# Reading a minibinder interface with aminoglycoside phosphotransferase

The target, an aminoglycoside phosphotransferase from Kitasatospora: MDDELLTGGLANAGAVLRRGTVVERPAGPNARARHGFLRALRAGGFAGAPLPVGEPAGGREQLEFLPGDVAVLPYPAWALGEEALASVGRLLRRWHDASARTPFDQDAGWSRELADPEGGSMLCHNDVCVENVVFRSGAAAALIDFDLAAPGRPVWDVAMTARYWLPALDPTTAAETARAHLQVPHRLHLFADAYGLSPADRTTLPTVLTQATAVCRAFVARRLAAAEPAFVAYFDASGGWARWDRLESWISDQRPLLERALKS

The starting design, an 86-residue minibinder: MEDYYFLAQGRDPIQGPVKFFVPYKKEGQLEDAQKIAQRILELIATGKLLLPSLVKIFKIVQENPGISIDEAFEKARKEYGLNFDE

Predicted starting complex, target first:
Amino acid sequence: MDDELLTGGLANAGAVLRRGTVVERPAGPNARARHGFLRALRAGGFAGAPLPVGEPAGGREQLEFLPGDVAVLPYPAWALGEEALASVGRLLRRWHDASARTPFDQDAGWSRELADPEGGSMLCHNDVCVENVVFRSGAAAALIDFDLAAPGRPVWDVAMTARYWLPALDPTTAAETARAHLQVPHRLHLFADAYGLSPADRTTLPTVLTQATAVCRAFVARRLAAAEPAFVAYFDASGGWARWDRLESWISDQRPLLERALKS
Amino acid sequence: MEDYYFLAQGRDPIQGPVKFFVPYKKEGQLEDAQKIAQRILELIATGKLLLPSLVKIFKIVQENPGISIDEAFEKARKEYGLNFDE
């Protein structure tokens, strides 16, 4: 009776209770579609995502444990460095190349929470945060937690990843995780180069970052409209809408620097 | 600290996922890990504990596998001046 009562999440590196090769976690309603996609992804040769084990049952799913290191707060220095960032860019490129070649059912009930509003012909991860990347030997090796995956443009996933990894956050917010010293335009340049971002996508990425921030803000607005008392209390204590207004203003102010960084 | 973890996750509205592990070494310690995780999530949910202070508690619980909830929060009080029961 090792059932976890969690607010959601995938067990990752170091979460294996018996040193097994399997992670068990709550299954969402779209688990079968996600599992079908993950199996097709592996069959096509991409090793950087967990392989499902068996079938979802009893509201639970089982996935391959992917060995490696995952950075969690407080983030270690190696996770904040340029080598780690570049390796995430390279992994994201490999993920998108594999995803673009992997068939999926557009109508399989993919999450809409952080989905690209413009849709797309491939599956995006949508949630490539620091904690969802497994590192091996100092390089990003795998993505975990595909719960928010949905159809979208590759540049959408790049923008969502940049939000978490540069990070594309105002300095006050970045300071909350001790990252205010990171030079965002330079890191965007490095990340875009490591990913191999096309000239067309370099032109559109600043707009897509604004869209991605707005989608994340809309997600919060929906949660507040649901009037969950704990969420409302946390939102107010953490700065409310003023915190979001500051972030959006900062992204707008930085836009010329980000555009120059992408073209250099 | 490689055998067992209770994984907990919240989501900061801007930062996104906030994942943390509460390590434990024996099956009998799972309930303690769950209590620690639940208490941290309650403090987050009530706005009593914001992200910079949470990082300090995360560090304590991750560095001390099998720590009891009382010990974890006493260390937080002693080492960082965090007071949750006032």

The site combines a largely hydrophobic helical surface (target F219, F231, Y234, W244, L247), charged residues (target D127, E131, E176, R243) and a nonpolar loop (target V72, L73, P74). The binder's first two strands and their connecting loop reach across it, with binder P13 and I14 against the helices and binder R11 and D12 forming salt bridges to target D127 and R243, respectively.

All structures and outcomes here are model predictions, and experiments might show something different. Each mutant is compared with the working design, the best so far, which is initially the starting sequence.

## Mutant 1: I14→E and Y24→K

Would I14→E with Y24→K be expected to raise or lower binding?

Result: Lower it, most likely, and by a lot. Neither edit is kept.

Binder I14 rests against target T173, R243, W244 and L247, while binder Y24 has no lasting contact. The mutant cannot be placed reliably on the target. Burying a carboxylate beside tryptophan and leucine is a plausible cause, though the edits are not tested separately.

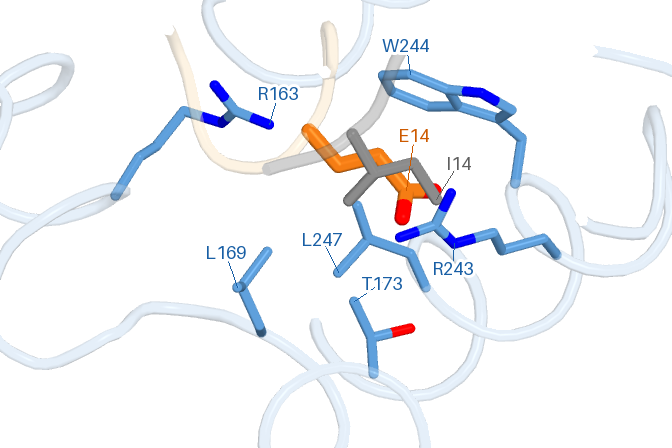
I14→E, with the old side chain gray, the new one orange and target residues, including R243, W244 and L247, blue. These views use one predicted model apiece and draw its polar contacts as dashes; the text goes by what most predictions agree on, which may be fewer bonds.

## Mutant 2: F21→R

Does F21→R leave the target bound more firmly than the working design does?

Result: Yes, more firmly, by prediction. The edit is carried forward.

On the second strand, phenylalanine lies against target V72, whereas arginine only grazes target V70. Elsewhere, binder P13 gains contact with target F235. A flexible polar side chain may suit this edge, but the local contacts hardly explain the gain.

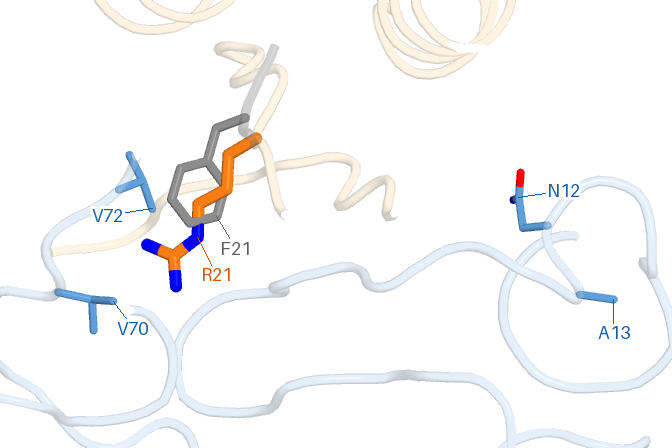
F21→R beside target V70 and V72.

## Mutant 3: G10→F

Is binding impaired by G10→F?

Result: Not at all; predicted binding is enhanced, and F10 joins the working design.

Glycine offers no side chain to the target, while phenylalanine reaches from the first strand to target Y234. Binder V18 and K19 also engage the target's V72–L73 stretch, K19 through a backbone hydrogen bond. These additions seem to outweigh lost hydrogen bonds to target R163 and N132.

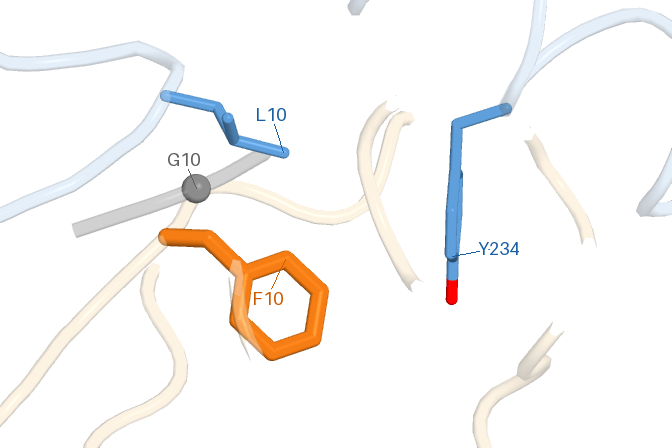
G10→F with target L10 and Y234.

## Mutant 4: L41→F

Is L41→F a gain-of-affinity edit?

Result: No, computed affinity is about the same, so L41 stays.

In the binder's first helix, leucine touches target G9, and phenylalanine adds target G8. Glycines offer a ring little to nest against, which may be why size brings no benefit. Binder Q15 also loses a hydrogen bond to target R179.

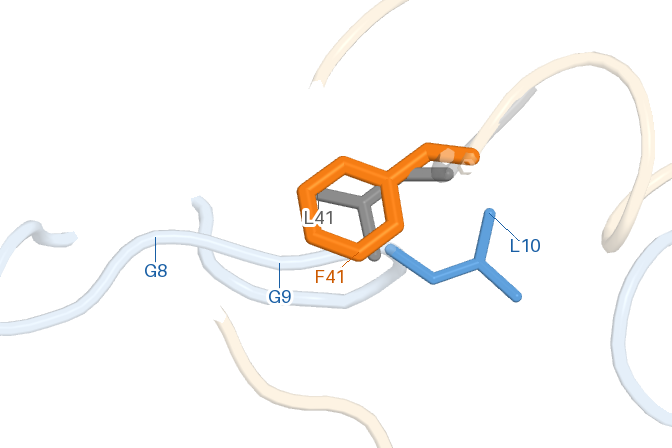
L41→F near target G8, G9 and L10.

## Mutant 5: Q9→N

What consequence does Q9→N have for binding?

Result: Essentially none is predicted, and Q9 remains.

Binder Q9 pairs its backbone with that of target G8; the shorter asparagine hydrogen-bonds to target T7 instead. This looks like an even exchange of polar contacts.

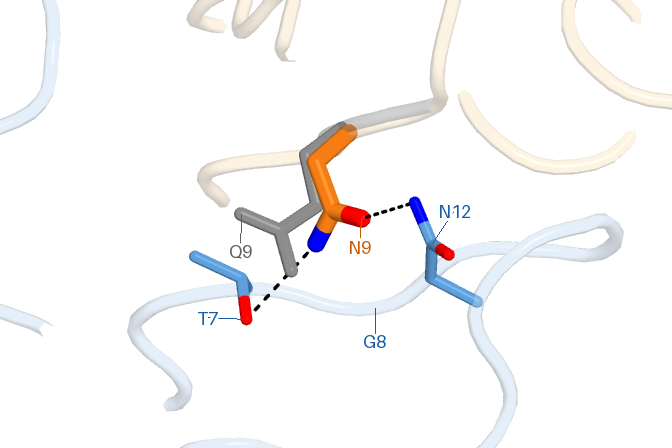
Q9→N with target T7, G8 and N12.

## Mutant 6: D12→W, K19→F and I44→L

Would D12→W, K19→F and I44→L together be expected to raise or lower binding?

Result: Neither; modelled binding is about level. The edits are set aside.

Binder W12 trades the salt bridge to target R243 for packing against target F219, V220, R223, L224 and F231. Binder F19 still touches target E131 but lacks the lysine's hydrogen bonds, and binder L44 keeps target Y234 while exchanging target L10 for F231. The binder shifts, and its F10 leaves target Y234. New hydrophobic contact may merely repay what is lost.

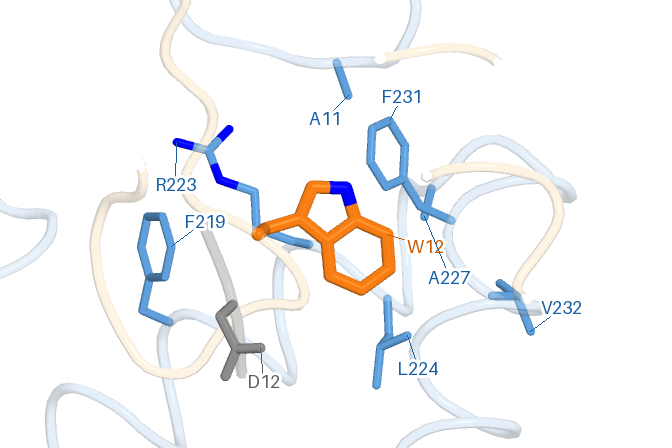
D12→W near target F219, R223, L224 and F231, with the old binder superimposed on the new pose.

## Mutant 7: D12→Y, I14→M and L50→Y

Is the target held more firmly after D12→Y, I14→M and L50→Y?

Result: No, less firmly in the model. The working design stands.

Binder Y12 hydrogen-bonds to target S238 but cannot form a salt bridge with target R243. Binder M14 and Y50 keep their predecessors' packing partners. Nearby, binder P13 loses target Y234 and F235, and binder Q15 loses its bond to target T173. The loop may fit less well, though no single edit can be blamed.

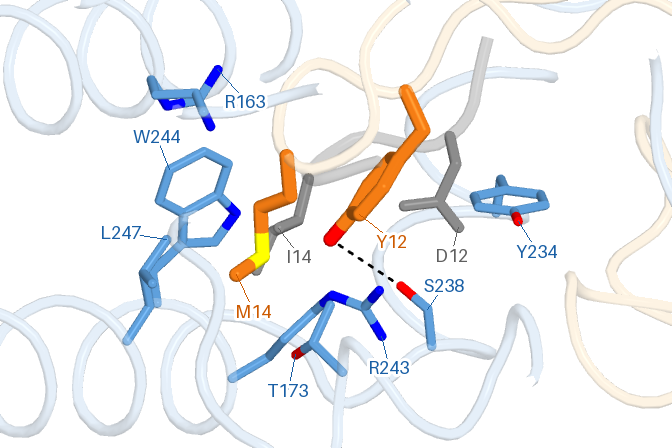
I14→M and D12→Y among target Y234, S238, R243 and W244.

## Mutant 8: Q38→K and L50→P

Do Q38→K and L50→P impair binding?

Result: No, it is predicted to improve. Both edits are carried forward.

Binder position 38 has no stable contact in either form, and proline gives up the leucine's hold on target Y234, A237 and S238. The binder repositions: its F6, L7 and Q9 meet target A15, V16 and N12, while its K19 leaves target V72 and L73. Any benefit thus appears indirect.

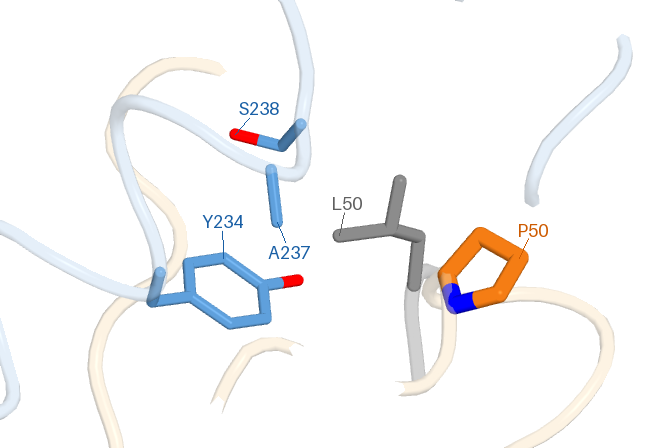
L50→P with target Y234, A237 and S238.

## Mutant 9: L7→K and Q15→T

Do L7→K and Q15→T bring a gain in affinity?

Result: No, they reduce predicted affinity and are dropped.

Binder K7 keeps the leucine's backbone pairing and packing with target V16. Binder Q15 hydrogen-bonds to target E176 and the backbone of target T173, whereas threonine only brushes its neighbours. Threonine is probably too short to bridge these groups, although the lysine may also cost something.

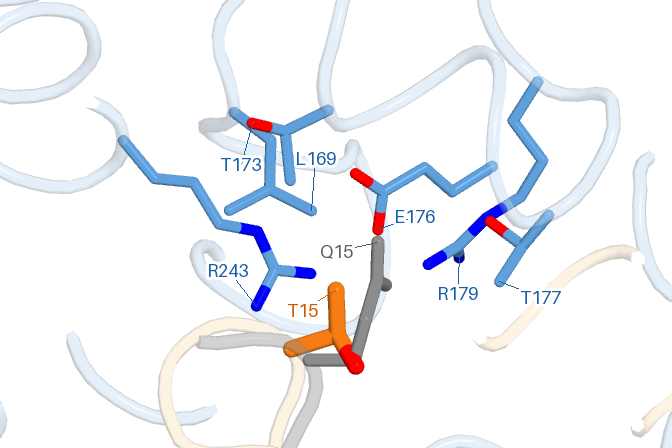
Q15→T near target T173, E176 and R179.

## Mutant 10: F6→V, P50→L and F58→L

What do F6→V, P50→L and F58→L do to binding?

Result: Computed binding becomes stronger, and all three enter the working design.

Binder V6 gives up the phenylalanine's contacts with target A15 and L17. The restored binder L50 again covers target Y234, A237 and S238. Binder L58 settles against target L73 and P74, where F58 only skimmed the former. The binder shifts, and its K19 regains backbone pairing with target L73. Engaging both nonpolar patches may explain the gain, but the credit belongs to the set.

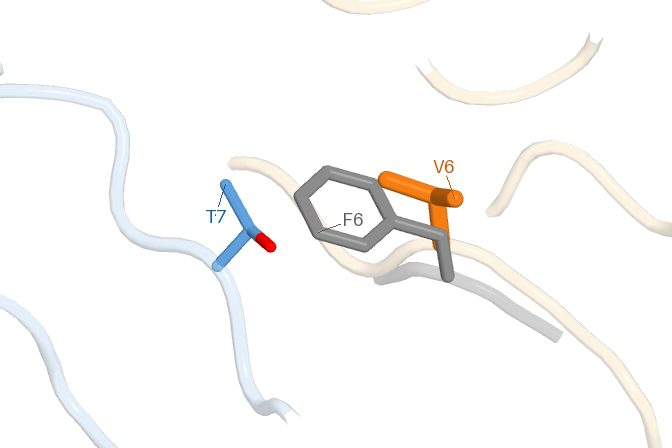
F6→V near target T7, with the old binder superimposed on the new pose.

## Mutant 11: R21→G, I44→V and L51→M

Should R21→G, I44→V and L51→M raise or lower binding?

Result: They are expected to lower it, so none is kept.

By now binder R21 hydrogen-bonds to the backbone of target V70 and leans on target V72; glycine retains only glancing contact. Binder V44 still meets target Y234, and binder M51 keeps target E176 while adding target L73. Removing the arginine, and perhaps loosening the strand with glycine, is a likely but unisolated cause.

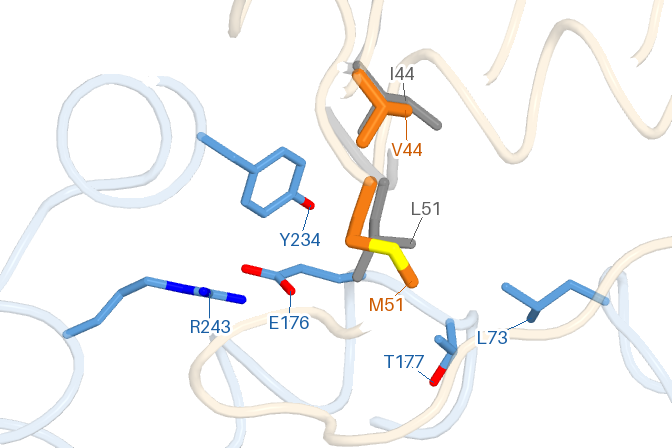
L51→M and I44→V with target L73, E176 and Y234.

## Mutant 12: Y5→L, K19→R and L50→F

Do Y5→L, K19→R and L50→F leave the target more firmly bound?

Result: No, about as firmly, by prediction. The working design is unchanged.

Binder position 5 makes no lasting contact either way. Binder R19 preserves the lysine's charge and backbone bonds and also reaches target L5. Binder F50 exchanges target A237 for E176 and R243. With the main contacts conserved, these may be near-equivalent side chains.

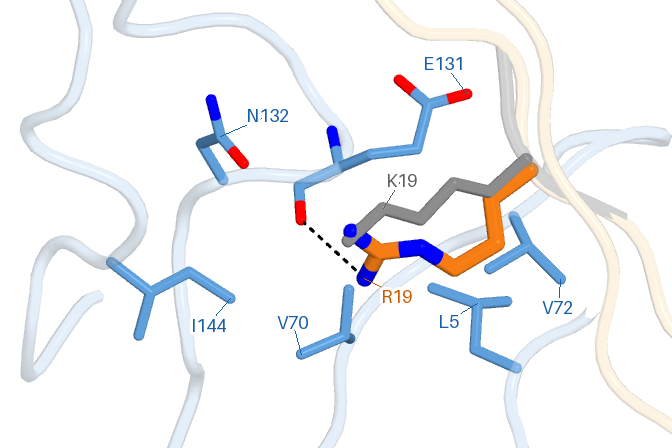
K19→R among target L5, V72 and E131.

## Mutant 13: L50→W

Is binding impaired by L50→W?

Result: No, modelled binding is preserved, but without a gain L50 stays.

Tryptophan keeps target Y234 and S238 and swaps target A237 for E176, which binder P52 stops touching. The position seems to accommodate a large ring without rewarding it.

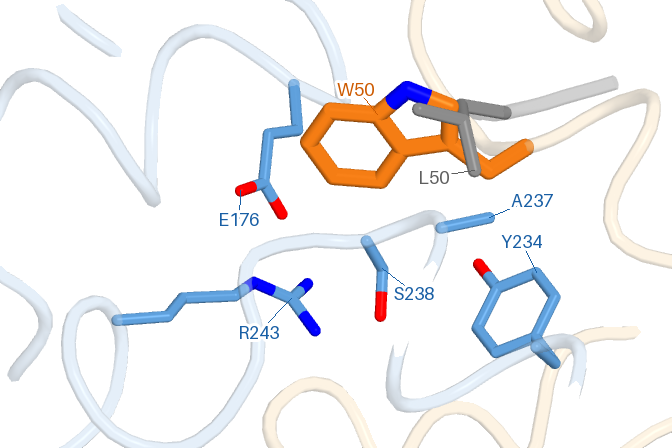
L50→W beside target E176, Y234 and S238.

## Mutant 14: L7→T

Does L7→T increase affinity?

Result: No, predicted affinity is much the same, and L7 is retained.

Leucine here only brushes target L6 and V72. Threonine, which suits strands, touches target L5 and pairs its backbone with target L6. As in mutant 5, adjusting contacts with the target's N-terminal segment appears to count for little.

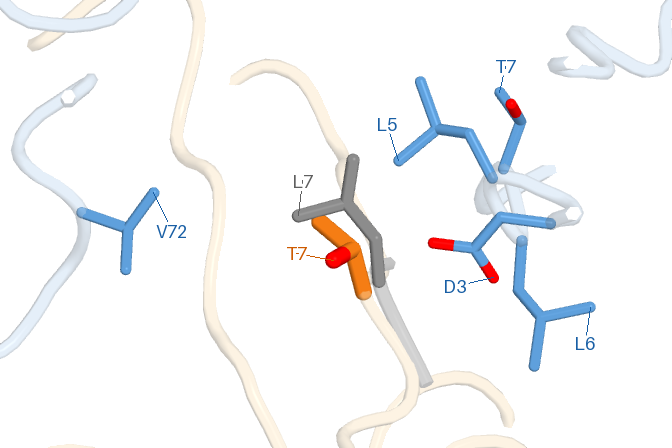
L7→T with target L5, L6 and V72.

## Mutant 15: P17→I, K19→Y and R21→Y

What consequence do P17→I, K19→Y and R21→Y have for binding?

Result: It becomes weaker in the model, and the edits are discarded.

Binder P17 fits against target D127, C129 and Y164; isoleucine makes only light contact and misses Y164. Binder Y19 keeps the backbone bonds, but binder Y21 loses the hydrogen bond to target V70. Losing proline's compact shape, arginine's bond or both could account for the decline.

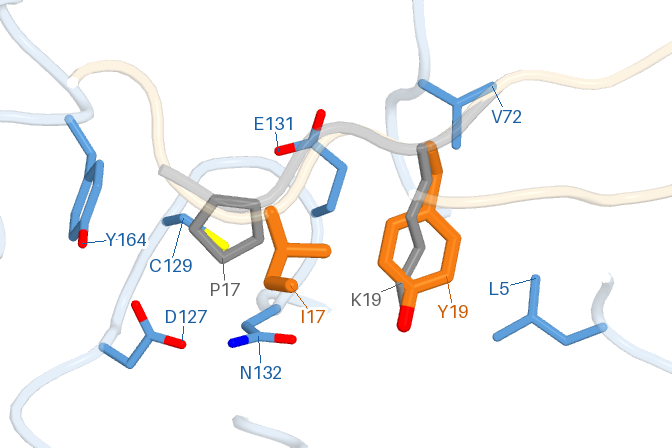
K19→Y and P17→I with target V72, D127, C129, E131 and Y164.

## What this target wants from a binder

The overall best design is mutant 10: MEDYYVLAQFRDPIQGPVKFRVPYKKEGQLEDAQKIAKRILELIATGKLLLPSLVKILKIVQENPGISIDEAFEKARKEYGLNFDE

It carries F6→V, G10→F, F21→R, Q38→K and F58→L. It is predicted to bind far better than the start, with a confidently modelled interface.

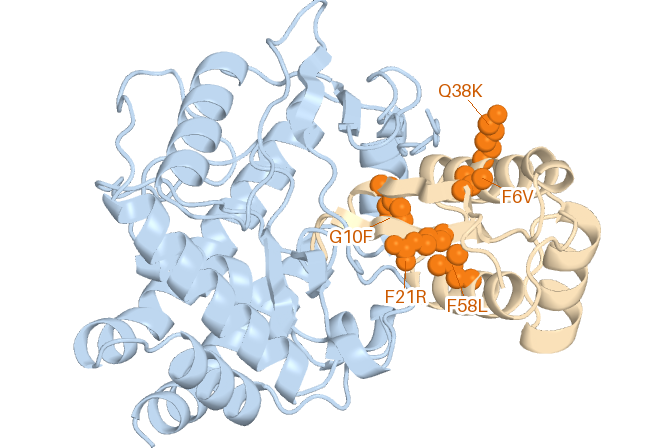
The final complex, with the target pale blue, the binder pale orange and side chains that differ from the start as orange spheres.

The predictions favor a binder that meets the target's helices with nonpolar side chains: an aromatic F10 on target Y234, supported by binder P13, I14 and I44. Around these, binder R11 and D12 supply salt bridges, Q15 a long hydrogen-bonding side chain, and P17 a compact fit. Along the target's V70–P74 loop, they favor backbone pairing at binder position 19, arginine at 21 and, with less certain credit, leucine at 58.

Extra bulk at binder positions 41 and 50 brings no predicted gain, nor do the single edits at 7 and 9. The predictions argue most strongly against the mutant with an acid at binder position 14, and also against those that shorten Q15, replace P17, remove R21 or change positions 12, 14 and 50 together. Each of these warnings comes from combined edits, so the individual causes remain inferences.